Antibody Fv variants against S-protein homolog 7

Target, S-protein homolog 7 from Arabidopsis thaliana: SKLFPKNQLYFRNSFNRNYDILTVHCKSDKDDLGIHTVARSYVYFFKFGDSIFGDTEIVCTLNHGVSATKYKVTFTAYKESRFVIRFGAIKIWEARDDGIYLTDEDHDAVKMYGW

Starting Fv, numbered sequentially along each chain: VH: EVQLVESGGGLVQPGGSLRLSCAASGFTSDIRSMNWVRQAPGKGLEWVGEILRLYRAVTTHYAESVKGRFTISRDDSKNSLYLQMNSLKTEDTAVYYCARTYFEEDEDEIRFLGFDPWGQGTTVTVSS VL: DIVMTQTPLSLSVTPGQPASISCKSSQSLLLSNGITYLNWVLQKPGQSPQRLIYEGSNRASGVPDRFSGSGSGTDFTLKISRVEAEDVGVYYCMQGEGGITFGQGTKLEIK

Computed backbone of the complex, before any changes:
Amino acid sequence: SKLFPKNQLYFRNSFNRNYDILTVHCKSDKDDLGIHTVARSYVYFFKFGDSIFGDTEIVCTLNHGVSATKYKVTFTAYKESRFVIRFGAIKIWEARDDGIYLTDEDHDAVKMYGW
Amino acid sequence: EVQLVESGGGLVQPGGSLRLSCAASGFTSDIRSMNWVRQAPGKGLEWVGEILRLYRAVTTHYAESVKGRFTISRDDSKNSLYLQMNSLKTEDTAVYYCARTYFEEDEDEIRFLGFDPWGQGTTVTVSS
Amino acid sequence: DIVMTQTPLSLSVTPGQPASISCKSSQSLLLSNGITYLNWVLQKPGQSPQRLIYEGSNRASGVPDRFSGSGSGTDFTLKISRVEAEDVGVYYCMQGEGGITFGQGTKLEIK
């Protein structure tokens, strides 16, 4: 396992104006990782290996809000590169008041999606 | 073991500025999140703000009472945390503590386990 | 903000007797994973705060067995089975679920 470090996806609740609970539900084509609730400043994460067929994809749905103002965004949180062999990717998805941000090994935080 | 020492407190007039420092020593690879917490004379503890780091992801949050006036920054090369305080008010008079958020990493979760350690505090007095 | 309410605000206890401090939160501090996001903090006279209990009931390193935390949801209790002179100070509950907020503090005194 040390020769081939696993990929890691992190999901962090960074809400600042409202103290919403973040709900994270991620799936691959083989696994449903279940629904996880993440309090402000907490982090949910998981580790996984790439498929030997080069087709690993993790799709996640992030929710927050109360009954009258619910927000839900579904997106590809990880997709294995077909052109670059890379082990041990680190992707940090962060729920902020104004959207969903991504930080990775090479890039500082970038807003990827709105609510 | 991580130790935290605050400095930079003093007397300042309303509307003034002051910069507090928090120097970390010991095993510093565990510093993912740092906080400022203050205690006005004879009062309880009040959280001021945080700076959180997870790999390259760095985020700051502030209590509403200081938002727009206070800025938290860090200098990893010096293992130091800073609190820049602008537009100071008499109600900002307090002992200011820095504190590390203590996290524990399970198989699929990073959990908040409180603040440990705390520094010894530095006193800020805002008075005419 | 999640409001943390402590009772009583002060206690005077004969050495060797038990003490009990209540903390109530305005919202549940229990997430679906069963974790309780409540901490107890002690500030001894003239000292900086120190961590006492985390996750509702777990003692921090070096905290004696006479300290115990219990409760869940919105109602939490810190108990000291036999108060000693070194236990004097102000006890705060603290939540980390939605921002960071502290209770008002409970001052524990001997006699």

All structures here are computed, and every effect on binding is a prediction rather than a measurement.

1. Heavy Phe112Ile/light Gly99Lys scores far below the starting design, which remains the template, the running best on which each mutant is built. Originally, heavy Phe112 only grazes target Tyr42, and light Gly99 lies at the edge of target Tyr19 and Arg40. The mutant cannot be placed reliably on the target, so contacts cannot explain the drop.

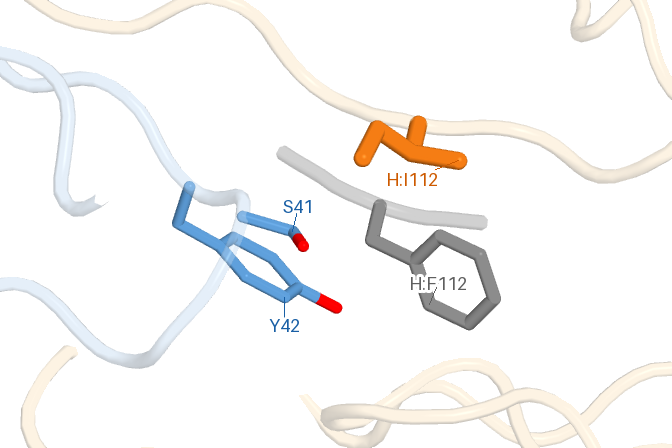
Heavy Phe112Ile beside target Ser41 and Tyr42, with the old side chain gray, the new one orange and target residues blue. In every panel, a dashed line is a polar contact in that particular model; the description keeps to bonds found in a majority of the models.

2. Heavy Ala57Phe/light Glu97Leu is probably inferior by the score and is set aside. In CDR-H2, Phe57 keeps alanine's packing against target Ile92 and Thr103 and also reaches Arg12 and Glu94. Light Leu97 retains target Ile21 and adds Ala39 and a backbone hydrogen bond with Arg40. However, heavy Arg56 loses its salt bridge to target Asp108, so the larger ring may crowd its own loop.

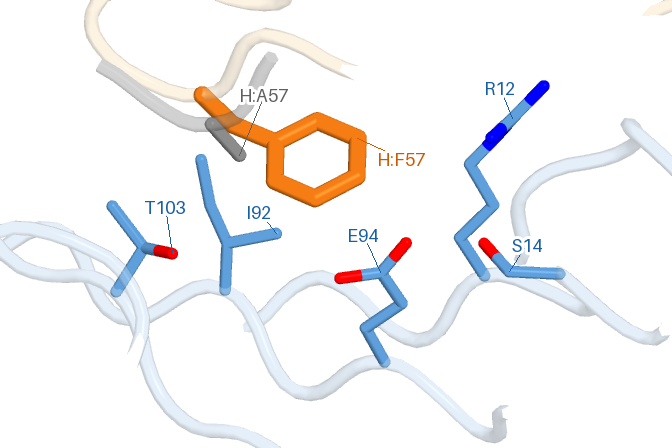
Heavy Ala57Phe among target Arg12, Ile92, Glu94 and Thr103.

3. Heavy Tyr55Gly/light Glu97Leu/light Gly99Val scores about level with the template, which stays. Removing the CDR-H2 tyrosine gives up a hydrogen bond to target Tyr10 and packing against Tyr10, Ile90 and Ile92. In CDR-L3, Leu97 makes only marginal contact, while Val99 rests against target Asn18 and bonds to it through its backbone. Gains and losses may cancel.

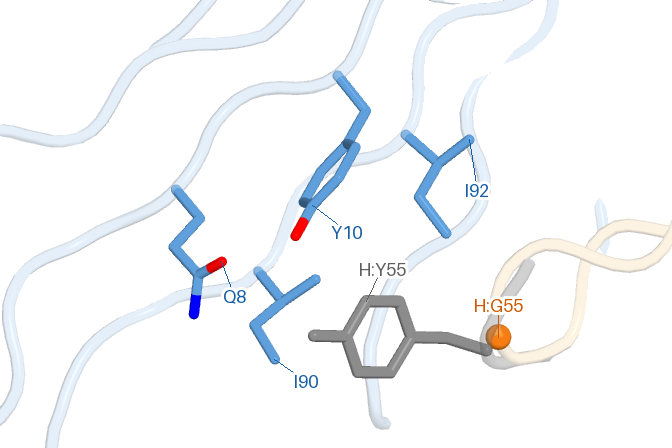
Heavy Tyr55Gly facing target Tyr10, Ile90 and Ile92.

4. Heavy Asp108Asn/light Gly99Ile scores above the template and replaces it. In CDR-H3, Asn108 keeps the backbone pairing with target Phe45, adds another hydrogen bond to that backbone and packs against Tyr44. An amide can donate a hydrogen bond where a carboxylate cannot, which may suit this strand. Light Ile99 supplies a side chain that lies against target Arg40, so either substitution could account for the gain.

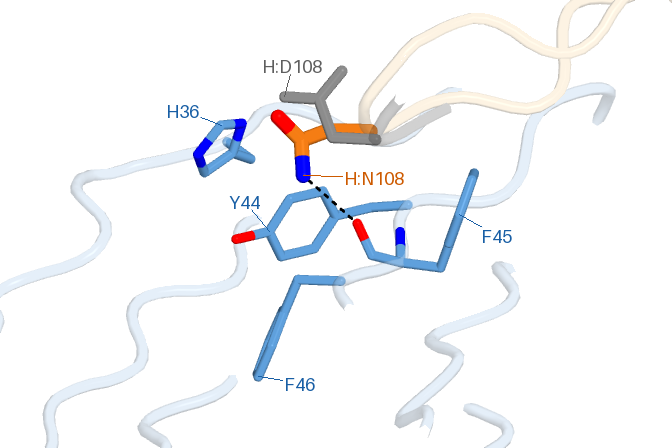
Heavy Asp108Asn alongside target Tyr44, Phe45 and Phe46.

5. Heavy Leu54Met/Asn108Ile/Arg111Tyr is expected to hurt greatly and is dropped. Heavy Met54 meets the same target residues as leucine: Tyr10, Arg12, Val43 and Ile92. Heavy Ile108 keeps the backbone pairing but loses target Tyr44 and the extra bond to Phe45, and heavy Tyr111 lacks arginine's contact with target Tyr42. These losses point toward CDR-H3, although no substitution is isolated.

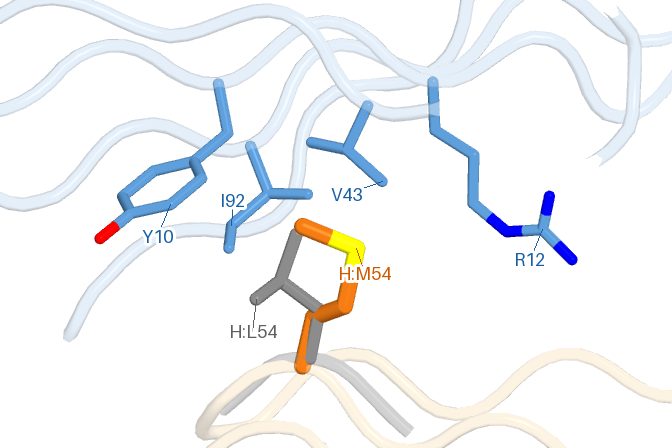
Heavy Leu54Met with target Tyr10, Arg12, Val43 and Ile92.

6. Heavy Leu52Asp/light Tyr37Phe leaves the score essentially unchanged, and the template stands. In CDR-H2, Asp52 adds a salt bridge to the existing packing against target Arg12. In CDR-L1, Phe37 holds target Tyr42 and trades Ala39 for Ser41. The new charge pair may only repay the cost of desolvation and of hydrogen bonds lost at heavy Thr59 and His61.

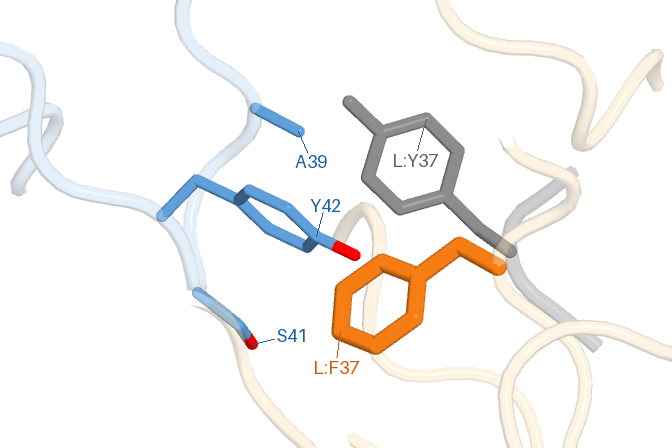
Light Tyr37Phe near target Ala39, Ser41 and Tyr42.

7. Heavy Phe112Trp/light Glu97Tyr is inferior by the score and is not kept. Heavy Trp112 preserves the packing and backbone hydrogen bond with target Tyr42 but no longer rests on Ser41. Light Tyr97 loses the backbone pairing that glutamate makes with target Arg40 in this template. Both side chains grow, and the added bulk may fit this stretch poorly.

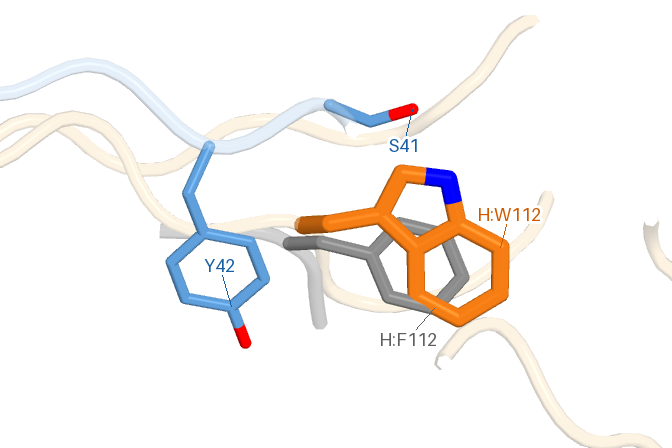
Heavy Phe112Trp next to target Ser41 and Tyr42.

8. Heavy Tyr55Gly/Phe112His roughly ties with the template and does not replace it. Heavy Gly55 again gives up the hold on target Tyr10, Ile90 and Ile92, while heavy His112 keeps target Ser41 but loses Tyr42. The binder shifts, and heavy Glu50 switches its salt bridge from target Arg40 to Arg12. This rearrangement may compensate for the lost contacts.

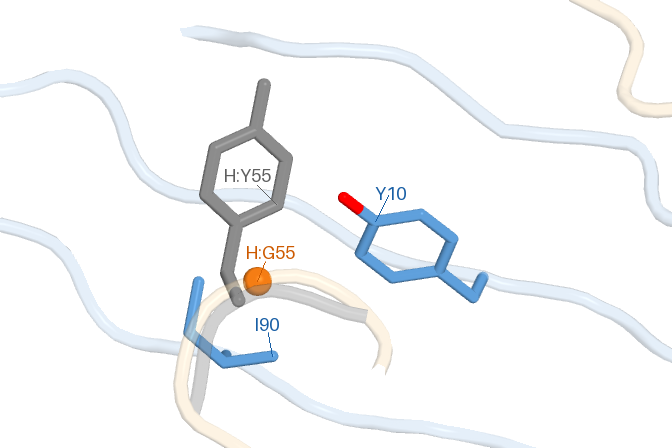
Heavy Tyr55Gly near target Tyr10 and Ile90, with the old binder laid onto the new pose.

9. With heavy Glu105Ile/Glu109Arg, the mutant scores far below the template and is discarded. Heavy Ile105 lies against target Phe45 as glutamate does, whereas heavy Arg109 leaves target Tyr42 and only brushes Val43 and Phe45. Heavy Thr59 and His61 also lose hydrogen bonds. Removing two acids and adding a base makes CDR-H3 much less negative, which may alter its shape or its attraction to the target.

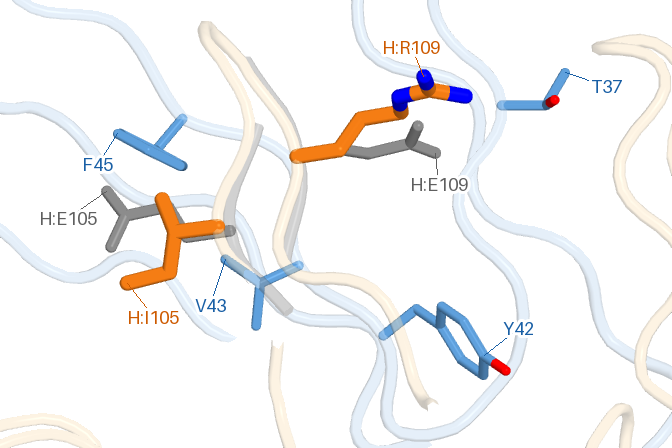
Heavy Glu105Ile/Glu109Arg with target Thr37, Tyr42, Val43 and Phe45.

10. Heavy Asn108Thr/light Ile99Leu is expected to make little difference, so the template is retained. Heavy Thr108 keeps target Tyr44 and the backbone pairing with Phae45, though not asparagine's extra hydrogen bond. Light Leu99 moves from target Arg40 to Asn16 and Asn18. The extra bond seems dispensable, at least alongside these new light-chain contacts.

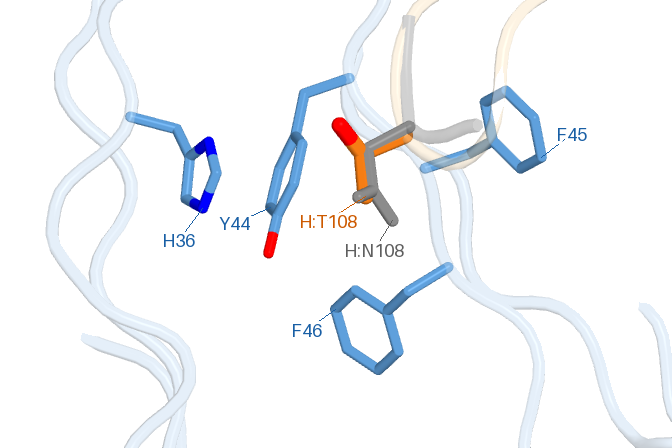
Heavy Asn108Thr beside target Tyr44, Phe45 and Phe46.

11. Heavy Ala57Ser/light Ile100Pro scores below the template and is set aside. Heavy Ser57 still meets target Ile92 and Thr103 and gains a hydrogen bond to Glu94, but heavy Thr59 and His61 lose theirs to target Arg12 and Arg40, respectively. Light residue 100 only skims target Arg40 in either form. The hydroxyl may disturb nearby polar contacts, or proline may reshape CDR-L3.

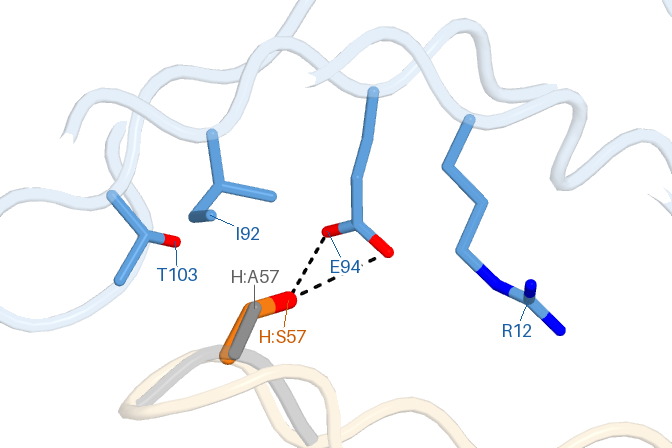
Heavy Ala57Ser among target Arg12, Ile92, Glu94 and Thr103.

12. Heavy Phe112Asp/light Glu97Leu is superior by the score and becomes the template. Heavy Asp112 keeps both interactions with target Tyr42 and now hydrogen bonds to Ser41, plausibly because a small carboxylate complements that hydroxyl. Light Leu97 gives up the backbone pairing with target Arg40 and makes only faint contacts. Mutants 2 and 3 also carry this leucine without a gain, but their other substitutions prevent a clean comparison.

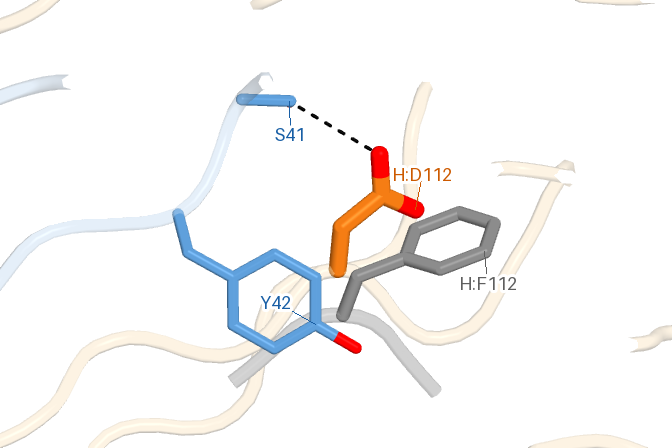
Heavy Phe112Asp next to target Ser41 and Tyr42.

13. Heavy Arg56Ser/light Leu97Tyr scores on a par with the template, which is kept. Heavy Ser56 exchanges arginine's salt bridge to target Asp108 and packing against target Glu105 for a hydrogen bond to the backbone of target Asp104. Light Tyr97 settles against target Tyr19 and bonds to its backbone. These contacts may offset the missing charge pair.

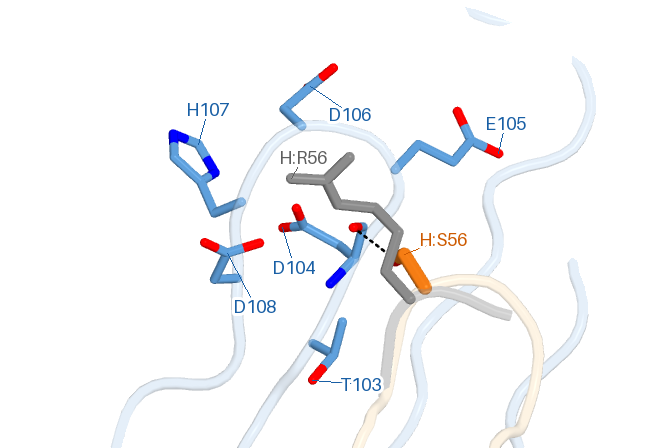
Heavy Arg56Ser facing target Thr103 through Asp108.

14. For heavy Thr59Asp/Arg111Leu, the score hardly moves, and neither substitution is carried forward. Heavy Thr59 hydrogen bonds to target Glu94, whereas aspartate bonds to target Ser14 and forms a salt bridge with Arg96. Its charge also sits close to target Glu94, and that repulsion may cancel the benefit. Heavy Leu111 retains little of arginine's contact with target Tyr42.

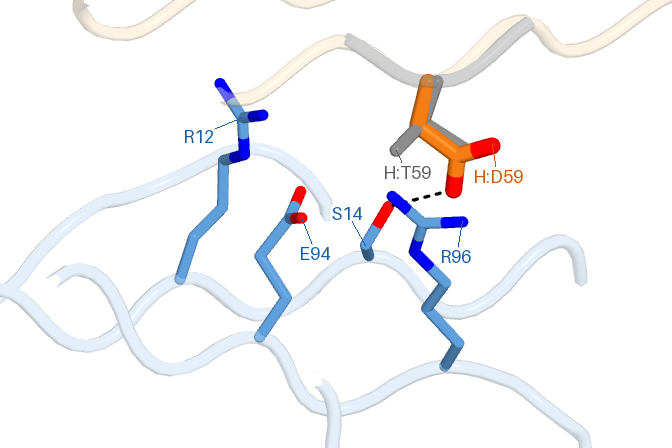
Heavy Thr59Asp with target Arg12, Ser14, Glu94 and Arg96.

15. Heavy Leu52Phe/heavy Asn108Thr/light Ile100Pro is expected to help slightly and becomes the template. Heavy Phe52 packs against target Arg12, which leucine scarcely reaches in the preceding template, and an aromatic face can pair well with a guanidinium group. Heavy Thr108 behaves as in mutant 10, and light Pro100 is peripheral to target Arg40. The ring is a plausible contributor, but the three effects are not separated.

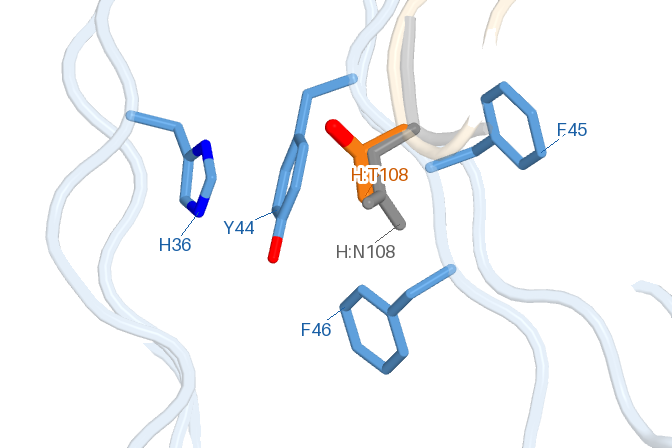
Heavy Asn108Thr with target His36, Tyr44, Phe45 and Phe46.

16. Heavy Arg56Ala/heavy Phe103Leu/light Glu55Ala is far inferior by the score, leaving the template in place. Heavy Ala56 loses the salt bridge to target Asp108 and packing against target Glu105 and His107. Heavy Leu103 and light Ala55 lose faint contacts with target Ser41 and Tyr42, respectively. Mutant 13 tolerates losing the same bridge, so the drop may reflect a lack of replacement bonds or poorer support for the binder's loops.

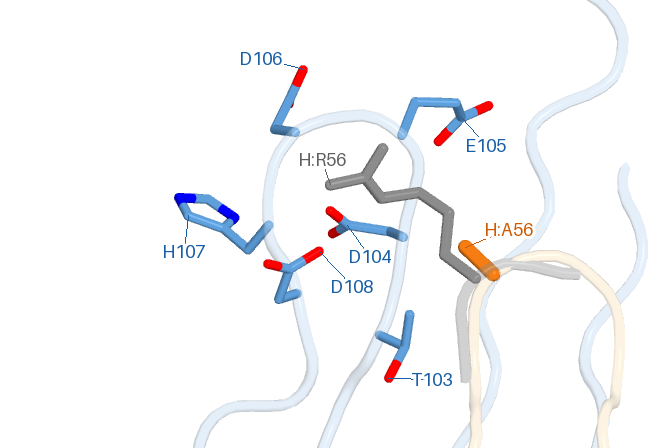
Heavy Arg56Ala facing target Thr103 through Asp108.

Mutant 15 is the best overall and scores far above the start, with a confidently predicted interface. It carries heavy Leu52Phe/Asp108Thr/Phe112Asp and light Glu97Leu/Gly99Ile/Ile100Pro.

Final Fv: VH: EVQLVESGGGLVQPGGSLRLSCAASGFTSDIRSMNWVRQAPGKGLEWVGEIFRLYRAVTTHYAESVKGRFTISRDDSKNSLYLQMNSLKTEDTAVYYCARTYFEEDETEIRDLGFDPWGQGTTVTVSS VL: DIVMTQTPLSLSVTPGQPASISCKSSQSLLLSNGITYLNWVLQKPGQSPQRLIYEGSNRASGVPDRFSGSGSGTDFTLKISRVEAEDVGVYYCMQGLGIPTFGQGTKLEIK

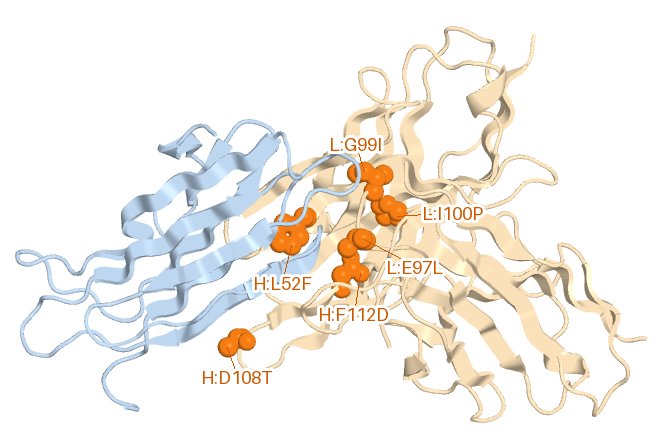
The whole final complex, with the target pale blue, the binder pale orange and side chains that differ from the start as orange spheres.

The predictions favor a binder that pairs CDR-H3 with the target strand from Ser41 to Phe45. Heavy Ile110 and residue 108 supply backbone bonds, with neutral, polar Asn or Thr favored at 108 and Asp at heavy 112 meeting target Ser41. In CDR-H2, Leu54, a small Ala57 and the apparently replaceable Tyr55 cover the patch around target Tyr10 and Ile92. Acidic heavy Glu50, aromatic Phe52 and polar His61 engage target Arg12 or Arg40, while heavy 56 appears to need a polar side chain. On the light chain, the favored design places aliphatic Leu97 against target Tyr19 and Ile21, and Ile99 against target Asn16, Arg17 and Arg40.

The predictions disfavor combinations that strip acids from heavy 105 and 109, put Phe or Ser at heavy 57, put Ile or Trp at heavy 112, or place Lys at light 99. The same holds for heavy Ile108 with Tyr111, and for trimming heavy 56, heavy 103 and light 55 together. Each warning rests on mutants with several substitutions, so it applies most firmly to those combinations.